Client: Which surface of my target, a WYL domain-containing protein from Pseudomonadota, does this antibody Fv cover?

Target: MWSDEQKFEVVIKVTNVVAEYFQRRDLIVGQVIEKELIDGGLIISSKVSHKNEILPVVQYWLPHLRIISPENLQQELEAKMKKYLGI

Starting Fv: VH: EVQLLESGGGLVQPGGSLRLSCAASGFTINDYTMAWVRQAPGKGLEWVSRIYAGTDYTHYADSVKGRFTISRDNSKNTLYLQMNSLRAEDTAVYYCAGSKRRYDGEFGWVNPRYFDHWGQGTLVTVSS VL: DIQMTQSPSSLSASVGDRVTITCRASQSIRDRLAWYQQKPGKAPKLLIYKASTLHTGVPSRFSGSGSGTEFSLTISGLQPDDFATYYCQQYRYLPFTFGQGTKVEIK

Predicted structure:
Amino acid sequence: MWSDEQKFEVVIKVTNVVAEYFQRRDLIVGQVIEKELIDGGLIISSKVSHKNEILPVVQYWLPHLRIISPENLQQELEAKMKKYLGI
Amino acid sequence: EVQLLESGGGLVQPGGSLRLSCAASGFTINDYTMAWVRQAPGKGLEWVSRIYAGTDYTHYADSVKGRFTISRDNSKNTLYLQMNSLRAEDTAVYYCAGSKRRYDGEFGWVNPRYFDHWGQGTLVTVSS
Amino acid sequence: DIQMTQSPSSLSASVGDRVTITCRASQSIRDRLAWYQQKPGKAPKLLIYKASTLHTGVPSRFSGSGSGTEFSLTISGLQPDDFATYYCQQYRYLPFTFGQGTKVEIK
Repeated sequence: MWSDEQKFEVVIKVTNVVAEYFQRRDLIVGQVIEKELIDGGLIISSKVSHKNEILPVVQYWLPHLRIISPENLQQELEAKMKKYLGI
Repeated sequence: EVQLLESGGGLVQPGGSLRLSCAASGFTINDYTMAWVRQAPGKGLEWVSRIYAGTDYTHYADSVKGRFTISRDNSKNTLYLQMNSLRAEDTAVYYCAGSKRRYDGEFGWVNPRYFDHWGQGTLVTVSS
Repeated sequence: DIQMTQSPSSLSASVGDRVTITCRASQSIRDRLAWYQQKPGKAPKLLIYKASTLHTGVPSRFSGSGSGTEFSLTISGLQPDDFATYYCQQYRYLPFTFGQGTKVEIK
């Protein structure tokens, strides 16, 4: 039996500082560039089965990637960072 | 009427430099994402470079990165391509092309990725 | 880089014919595909974007279809004005890349 996992959409804002890397190749699974923002940033989307398909990439590129939705994933990331910093 | 007119092409030796100009009329060039696209004689189209509407954010094809610089002078309503360290494979007709930025109600102004306005081209020949 | 491969490289057809040109991407570009028409000695002209959306002022005899890796441009009722070379362009990723072109000759 092959996985037929439920997928959910993650929407991420990418700043112009790193946007070209995402324009040249997929850096997240199923990457879709939805919009090119006038300042050079991007709105990208991905459909994933589990948060661990996306959170490591967002963490690698901090502070240049921000999860727009689902908001609870961004809140989880922020909570992890606060715990690490002791705040 | 929107018009784009390229100039500055010519014959140059390998290693030489040229600056191409693209004069825009009938619209404000800063409202458009602008590009250079080239076509070698008898060949297809090759995207070279892009500059965003409203900003100096730029992209280059790997074959020209480090040698070519795209720029815009809004006071002259003109796009430029500075070409340095020219090679025989840079021989082509160079087209200036562009698309107007669009408003997205959720995300504000966005730039399109295809080209609906084109100039007539200017020939660059790189030969000994 | 995403390679775009067009077929056929050339074709001949009569006025009134239905012709179809195909474009294949080396990996999925979803619907981020545009079609251009270029007549000899002239600049390209945008026909279609987002795989199937007709650009303003383009005659309705032009239509586009496809997604992912396979796309087609169809001209229904070929006219003498349609003698040209046609190019597809992917715009999912930088660098933007074009197909090699398909020359349409009218018999």

Consultant: It covers a helix bearing Gln23 and Arg24, the loop around Asp26, and a strand running through Glu36 toward Ile38. Antibody residues are marked heavy or light and numbered sequentially along each chain; all others are the target's. Every structure and outcome here is computed, and none is confirmed by experiment.

Client: Which way does predicted affinity move with heavy valine 110 to arginine?

Consultant: Downward. This CDR-H3 valine rests against Lys35 and Glu36, and the mutant has no reliable pose. A long, positive side chain may be unwelcome beside Lys35.

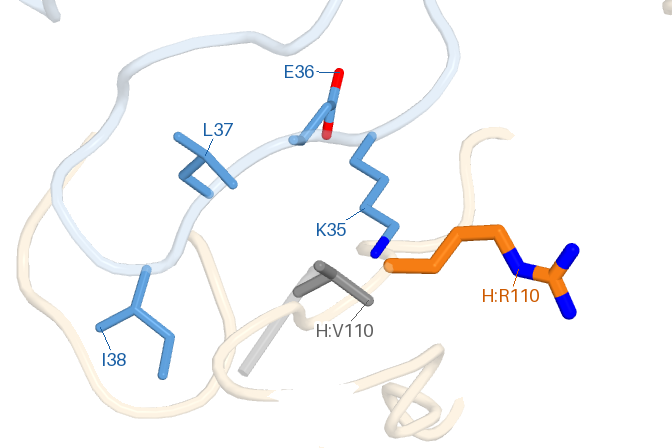
Heavy valine 110 to arginine near Lys35 and Glu36, with the old side chain gray, the new orange and the target's residues blue. In every panel, a dashed line is a polar contact in that particular model; some don't hold up in repeat predictions, and the text doesn't count them.

Client: Is heavy arginine 101 to glutamine predicted to strengthen or weaken binding?

Consultant: To strengthen it greatly, making this the current lead. Both residues lie against Ile38, but glutamine may suit that hydrophobic neighbor because it carries no charge. Elsewhere, heavy Asn111 gains a hydrogen bond to Glu36 and heavy Thr55 meets Asp39, while heavy Arg50 loses its bond to Gln23.

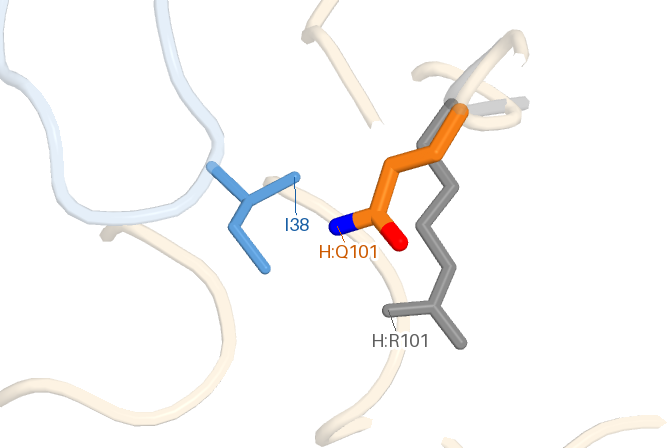
Heavy arginine 101 to glutamine beside Ile38.

Client: True or false: heavy tryptophan 109 to valine with light leucine 94 to serine binds less tightly than the current lead.

Consultant: True, far less tightly in the prediction. The tryptophan only grazes Leu37 and Ile38, whereas the leucine nestles against Gln23 and Arg24 and bonds to Gln23 backbone to backbone. No dependable pose emerges. Lost leucine packing is a plausible cause, though the mutations are not separated.

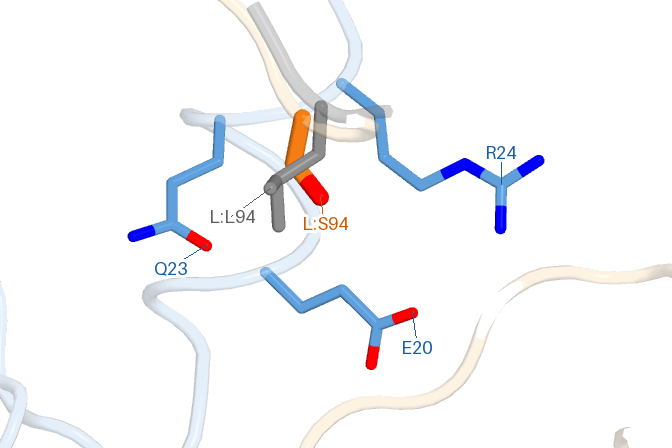
Light leucine 94 to serine near Gln23 and Arg24.

Client: Would it bind better or worse after heavy arginine 50 to tyrosine and heavy tyrosine 52 to alanine?

Consultant: Much worse, by prediction. In CDR-H2, the arginine forms a salt bridge with Glu36, and the tyrosine hydrogen-bonds to Gln23 and Glu36. The mutant's placement is uncertain, perhaps because Glu36 loses two partners at once.

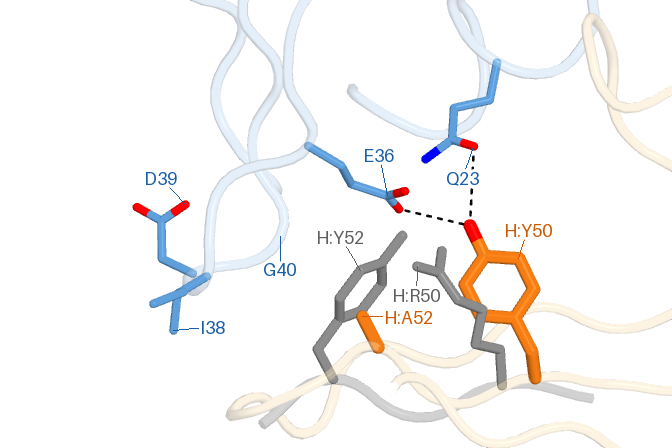
Heavy arginine 50 to tyrosine and heavy tyrosine 52 to alanine near Gln23 and Glu36.

Client: Where does affinity go with light tyrosine 93 to histidine?

Consultant: Down, as modelled. The CDR-L3 tyrosine lies against Arg25 and Asp26 and hydrogen-bonds to Asp26. Histidine keeps that bond but packs along Gln23 to Arg25, so the larger ring may fit this loop better.

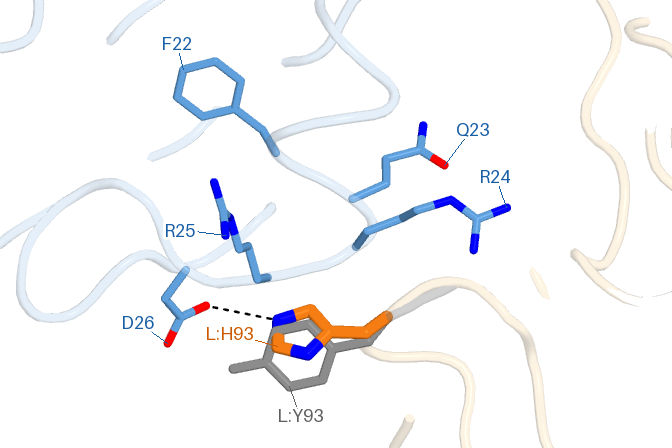
Light tyrosine 93 to histidine near Gln23, Arg24, Arg25 and Asp26.

Client: Do heavy tyrosine 57 to arginine and heavy tryptophan 109 to valine strengthen or weaken binding?

Consultant: They are predicted to weaken it. Arginine still touches Asn16, now bonding to its backbone, and valine skims Leu37 and Ile38 as tryptophan does. Heavy Asn111 loses a hydrogen bond to Glu36, but these small shifts implicate neither mutation clearly.

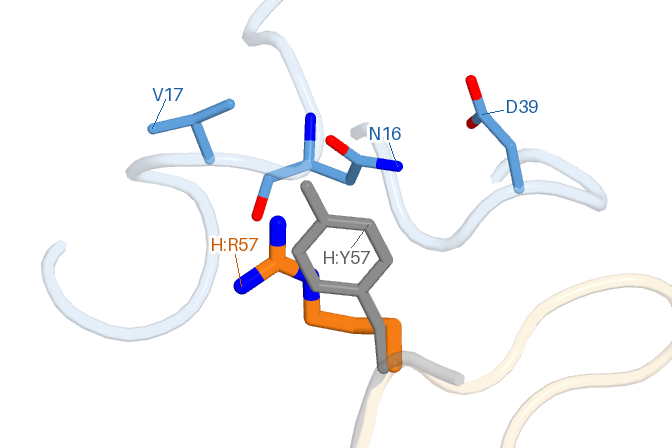
Heavy tyrosine 57 to arginine near Asn16 and Val17.

Client: True or false: heavy valine 110 to isoleucine with light tyrosine 93 to arginine loosens binding.

Consultant: True, in the model. Isoleucine reaches Glu36 as well as Lys35, and arginine trades tyrosine's hydrogen bond and packing at Asp26 for a salt bridge. Heavy Tyr52 and heavy Asn111 both lose packing against Glu36, possibly offsetting those gains.

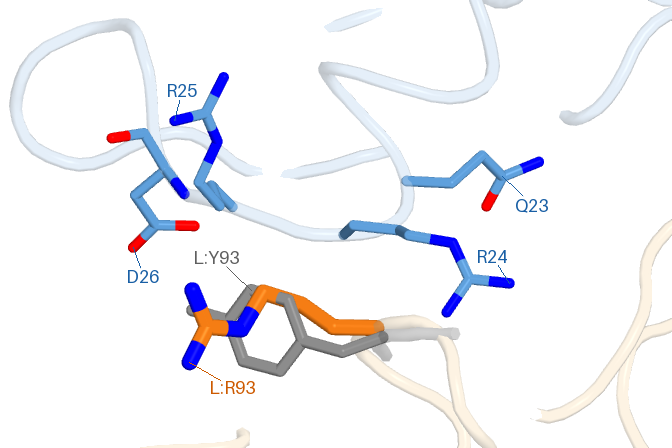
Light tyrosine 93 to arginine near Arg25 and Asp26.

Client: Better or worse after light arginine 32 to lysine?

Consultant: Worse, the prediction says. This CDR-L1 arginine bonds to the Ile33 backbone and pairs with Glu34, while lysine hardly reaches the strand. Charge alone seems insufficient without arginine's length and branched hydrogen-bonding tip.

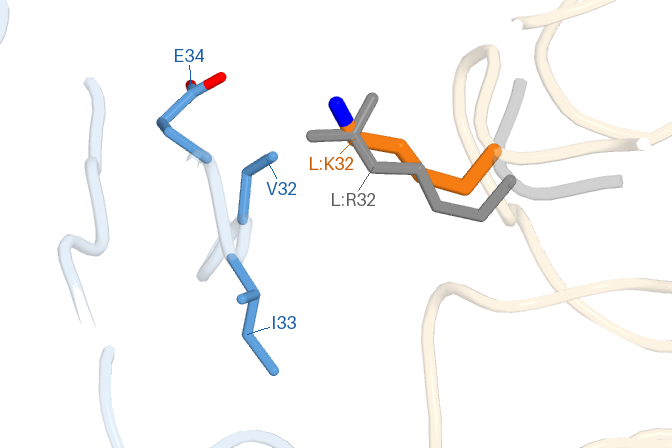
Light arginine 32 to lysine near Val32, Ile33 and Glu34.

Client: How does affinity move with heavy arginine 113 to glutamine and light leucine 94 to phenylalanine?

Consultant: Predicted affinity falls steeply, with no trustworthy pose. The arginine links Gln23 and Glu36, and neutral glutamine cannot reproduce its salt bridge. Phenylalanine might also crowd the leucine's place against Gln23 and Arg24.

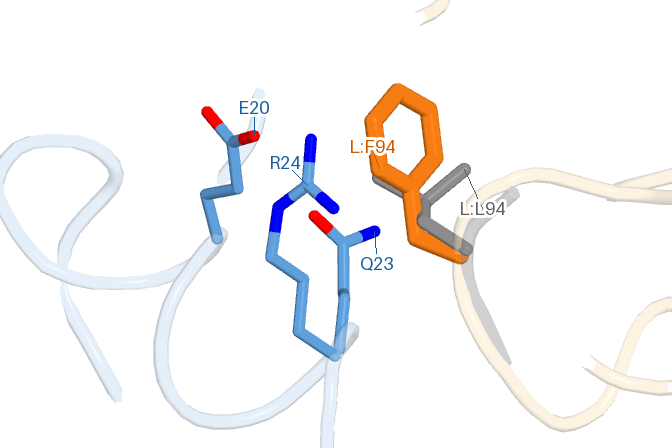
Light leucine 94 to phenylalanine near Gln23 and Arg24.

Client: Would heavy asparagine 111 to tryptophan with light arginine 32 to asparagine strengthen or weaken binding?

Consultant: Weaken it severely, as computed, leaving the pose unresolved. Heavy Asn111 fits closely along Glu36 to Ile38, where tryptophan may be too bulky. The short asparagine at light 32 probably cannot reach Ile33 and Glu34 either.

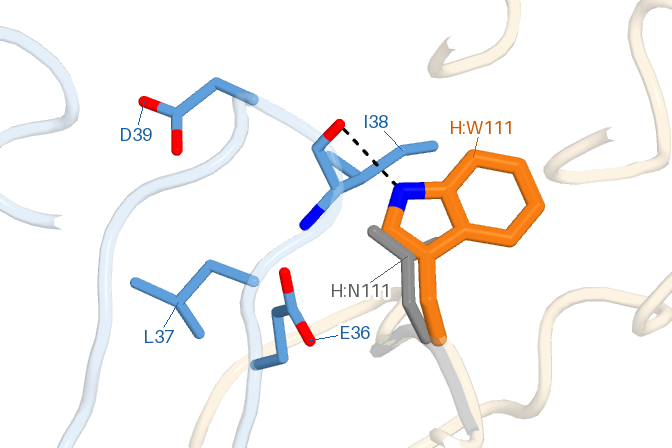
Heavy asparagine 111 to tryptophan near Glu36, Leu37 and Ile38.

Client: True or false: heavy alanine 53 to glycine with light leucine 94 to glycine binds less tightly.

Consultant: True, by prediction. Alanine only brushes Ile38, but leucine holds Gln23 and Arg24, and neither glycine keeps a stable contact. Heavy His59 and heavy Tyr60 also let go of Glu20 and Arg24, suggesting a looser grip on the helix.

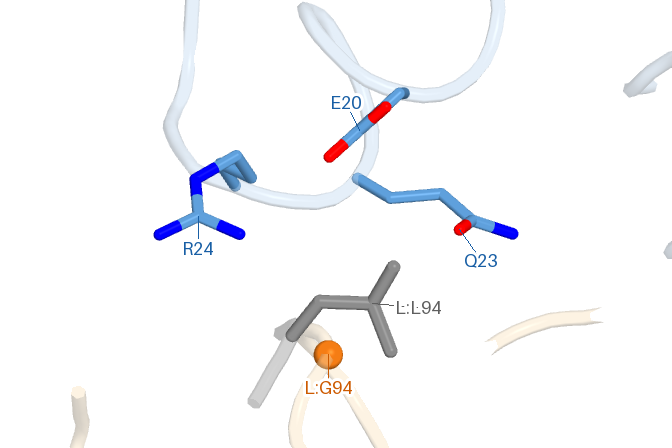
Light leucine 94 to glycine near Glu20, Gln23 and Arg24.

Client: Is binding better or worse with light tyrosine 93 to arginine alone?

Consultant: It is expected to be worse. Arginine again touches Arg25 and forms a salt bridge with Asp26, but loses the ring's packing on Asp26. As with histidine, tyrosine's fit seems to matter more than simply having a partner for that acid.

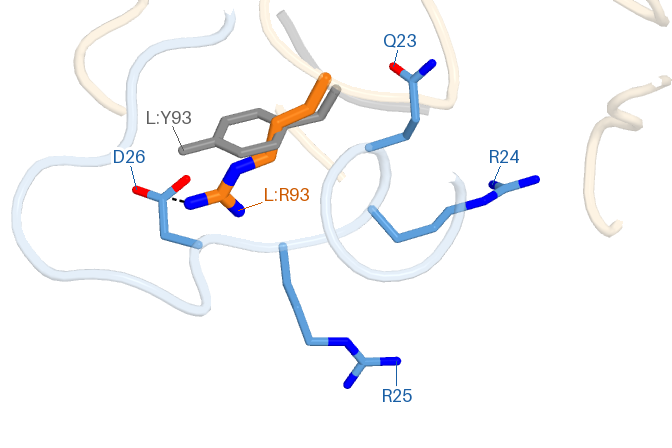
Light tyrosine 93 to arginine beside Arg25 and Asp26.

Client: Which direction does affinity take with heavy arginine 113 to leucine and light tyrosine 93 to threonine?

Consultant: Sharply downward in the model, without a credible pose. Leucine offers no polar group to Gln23 or Glu36, and threonine has little of tyrosine's reach over Arg25 and Asp26. Either loss could contribute.

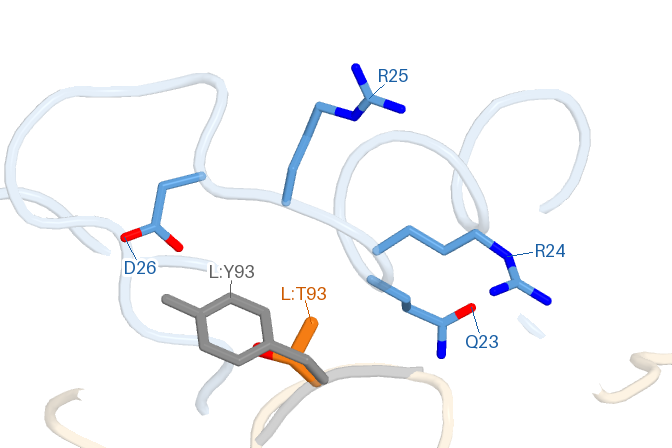
Light tyrosine 93 to threonine near Arg25 and Asp26.

Client: Does heavy tyrosine 52 to asparagine strengthen or weaken predicted binding?

Consultant: It weakens it. Asparagine finds the Ile38 backbone but gives up tyrosine's bonds to Gln23 and Glu36 and its packing on Glu36, Asp39 and Gly40. It appears too short to span helix and strand.

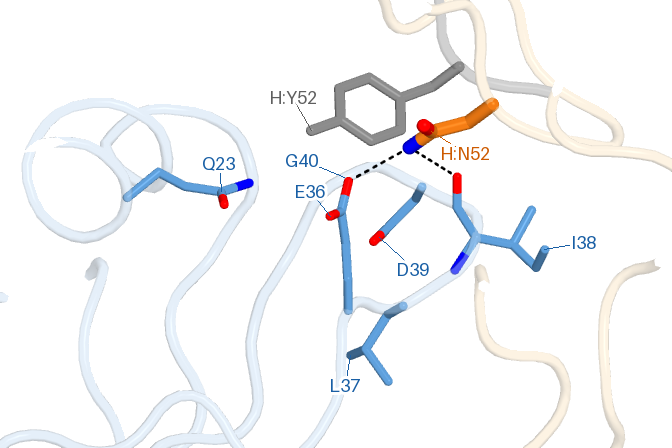
Heavy tyrosine 52 to asparagine near Gln23, Glu36 and Ile38.

Client: True or false: heavy tryptophan 109 to lysine with heavy asparagine 111 to threonine binds less tightly.

Consultant: False; it is predicted to bind more tightly and becomes the current lead. Where tryptophan makes only glancing contact, lysine lies against Ile38 and pairs with its backbone. Threonine keeps the backbone pairing with Glu36 and the packing on Glu36 and Ile38, though it drops asparagine's other hydrogen bonds. Closer seating along the strand may explain the gain, but neither mutation can be credited alone.

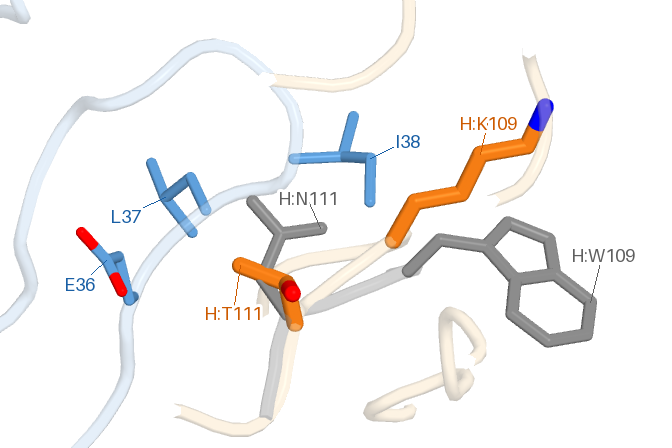
Heavy tryptophan 109 to lysine and heavy asparagine 111 to threonine near Glu36, Leu37 and Ile38.

Client: Which design is best overall?

Consultant: The one carrying heavy Gln101, heavy Lys109 and heavy Thr111. Its predicted binding is far better than the starting design's, with moderate confidence in the interface.

Final Fv: VH: EVQLLESGGGLVQPGGSLRLSCAASGFTINDYTMAWVRQAPGKGLEWVSRIYAGTDYTHYADSVKGRFTISRDNSKNTLYLQMNSLRAEDTAVYYCAGSKQRYDGEFGKVTPRYFDHWGQGTLVTVSS VL: DIQMTQSPSSLSASVGDRVTITCRASQSIRDRLAWYQQKPGKAPKLLIYKASTLHTGVPSRFSGSGSGTEFSLTISGLQPDDFATYYCQQYRYLPFTFGQGTKVEIK

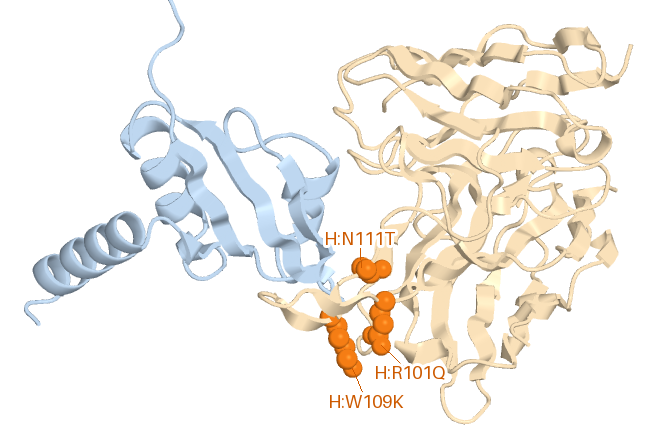
The final complex, with the target pale blue, the binder pale orange and side chains that differ from the start as orange spheres.

Client: What does this target want from a binder?

Consultant: The predictions favor surrounding Glu36 with heavy Arg50, heavy Tyr52 and heavy Arg113, the last two also bonding to Gln23. Along the strand and Ile38, they favor neutral glutamine at heavy 101, compact residues at heavy 110 and 111, and slender lysine at heavy 109 alongside the threonine. In the light chain, they favor arginine at 32 for the Ile33 backbone, tyrosine at 93 for Arg25 and Asp26, and leucine at 94 against the helix.

They disfavor arginine at heavy 110, shortening heavy Tyr52, and swapping light Tyr93 for a charge pair. Removing the arginines around Glu36, adding bulk at heavy 111 and replacing light Leu94 also look risky, though that evidence comes only from paired mutations.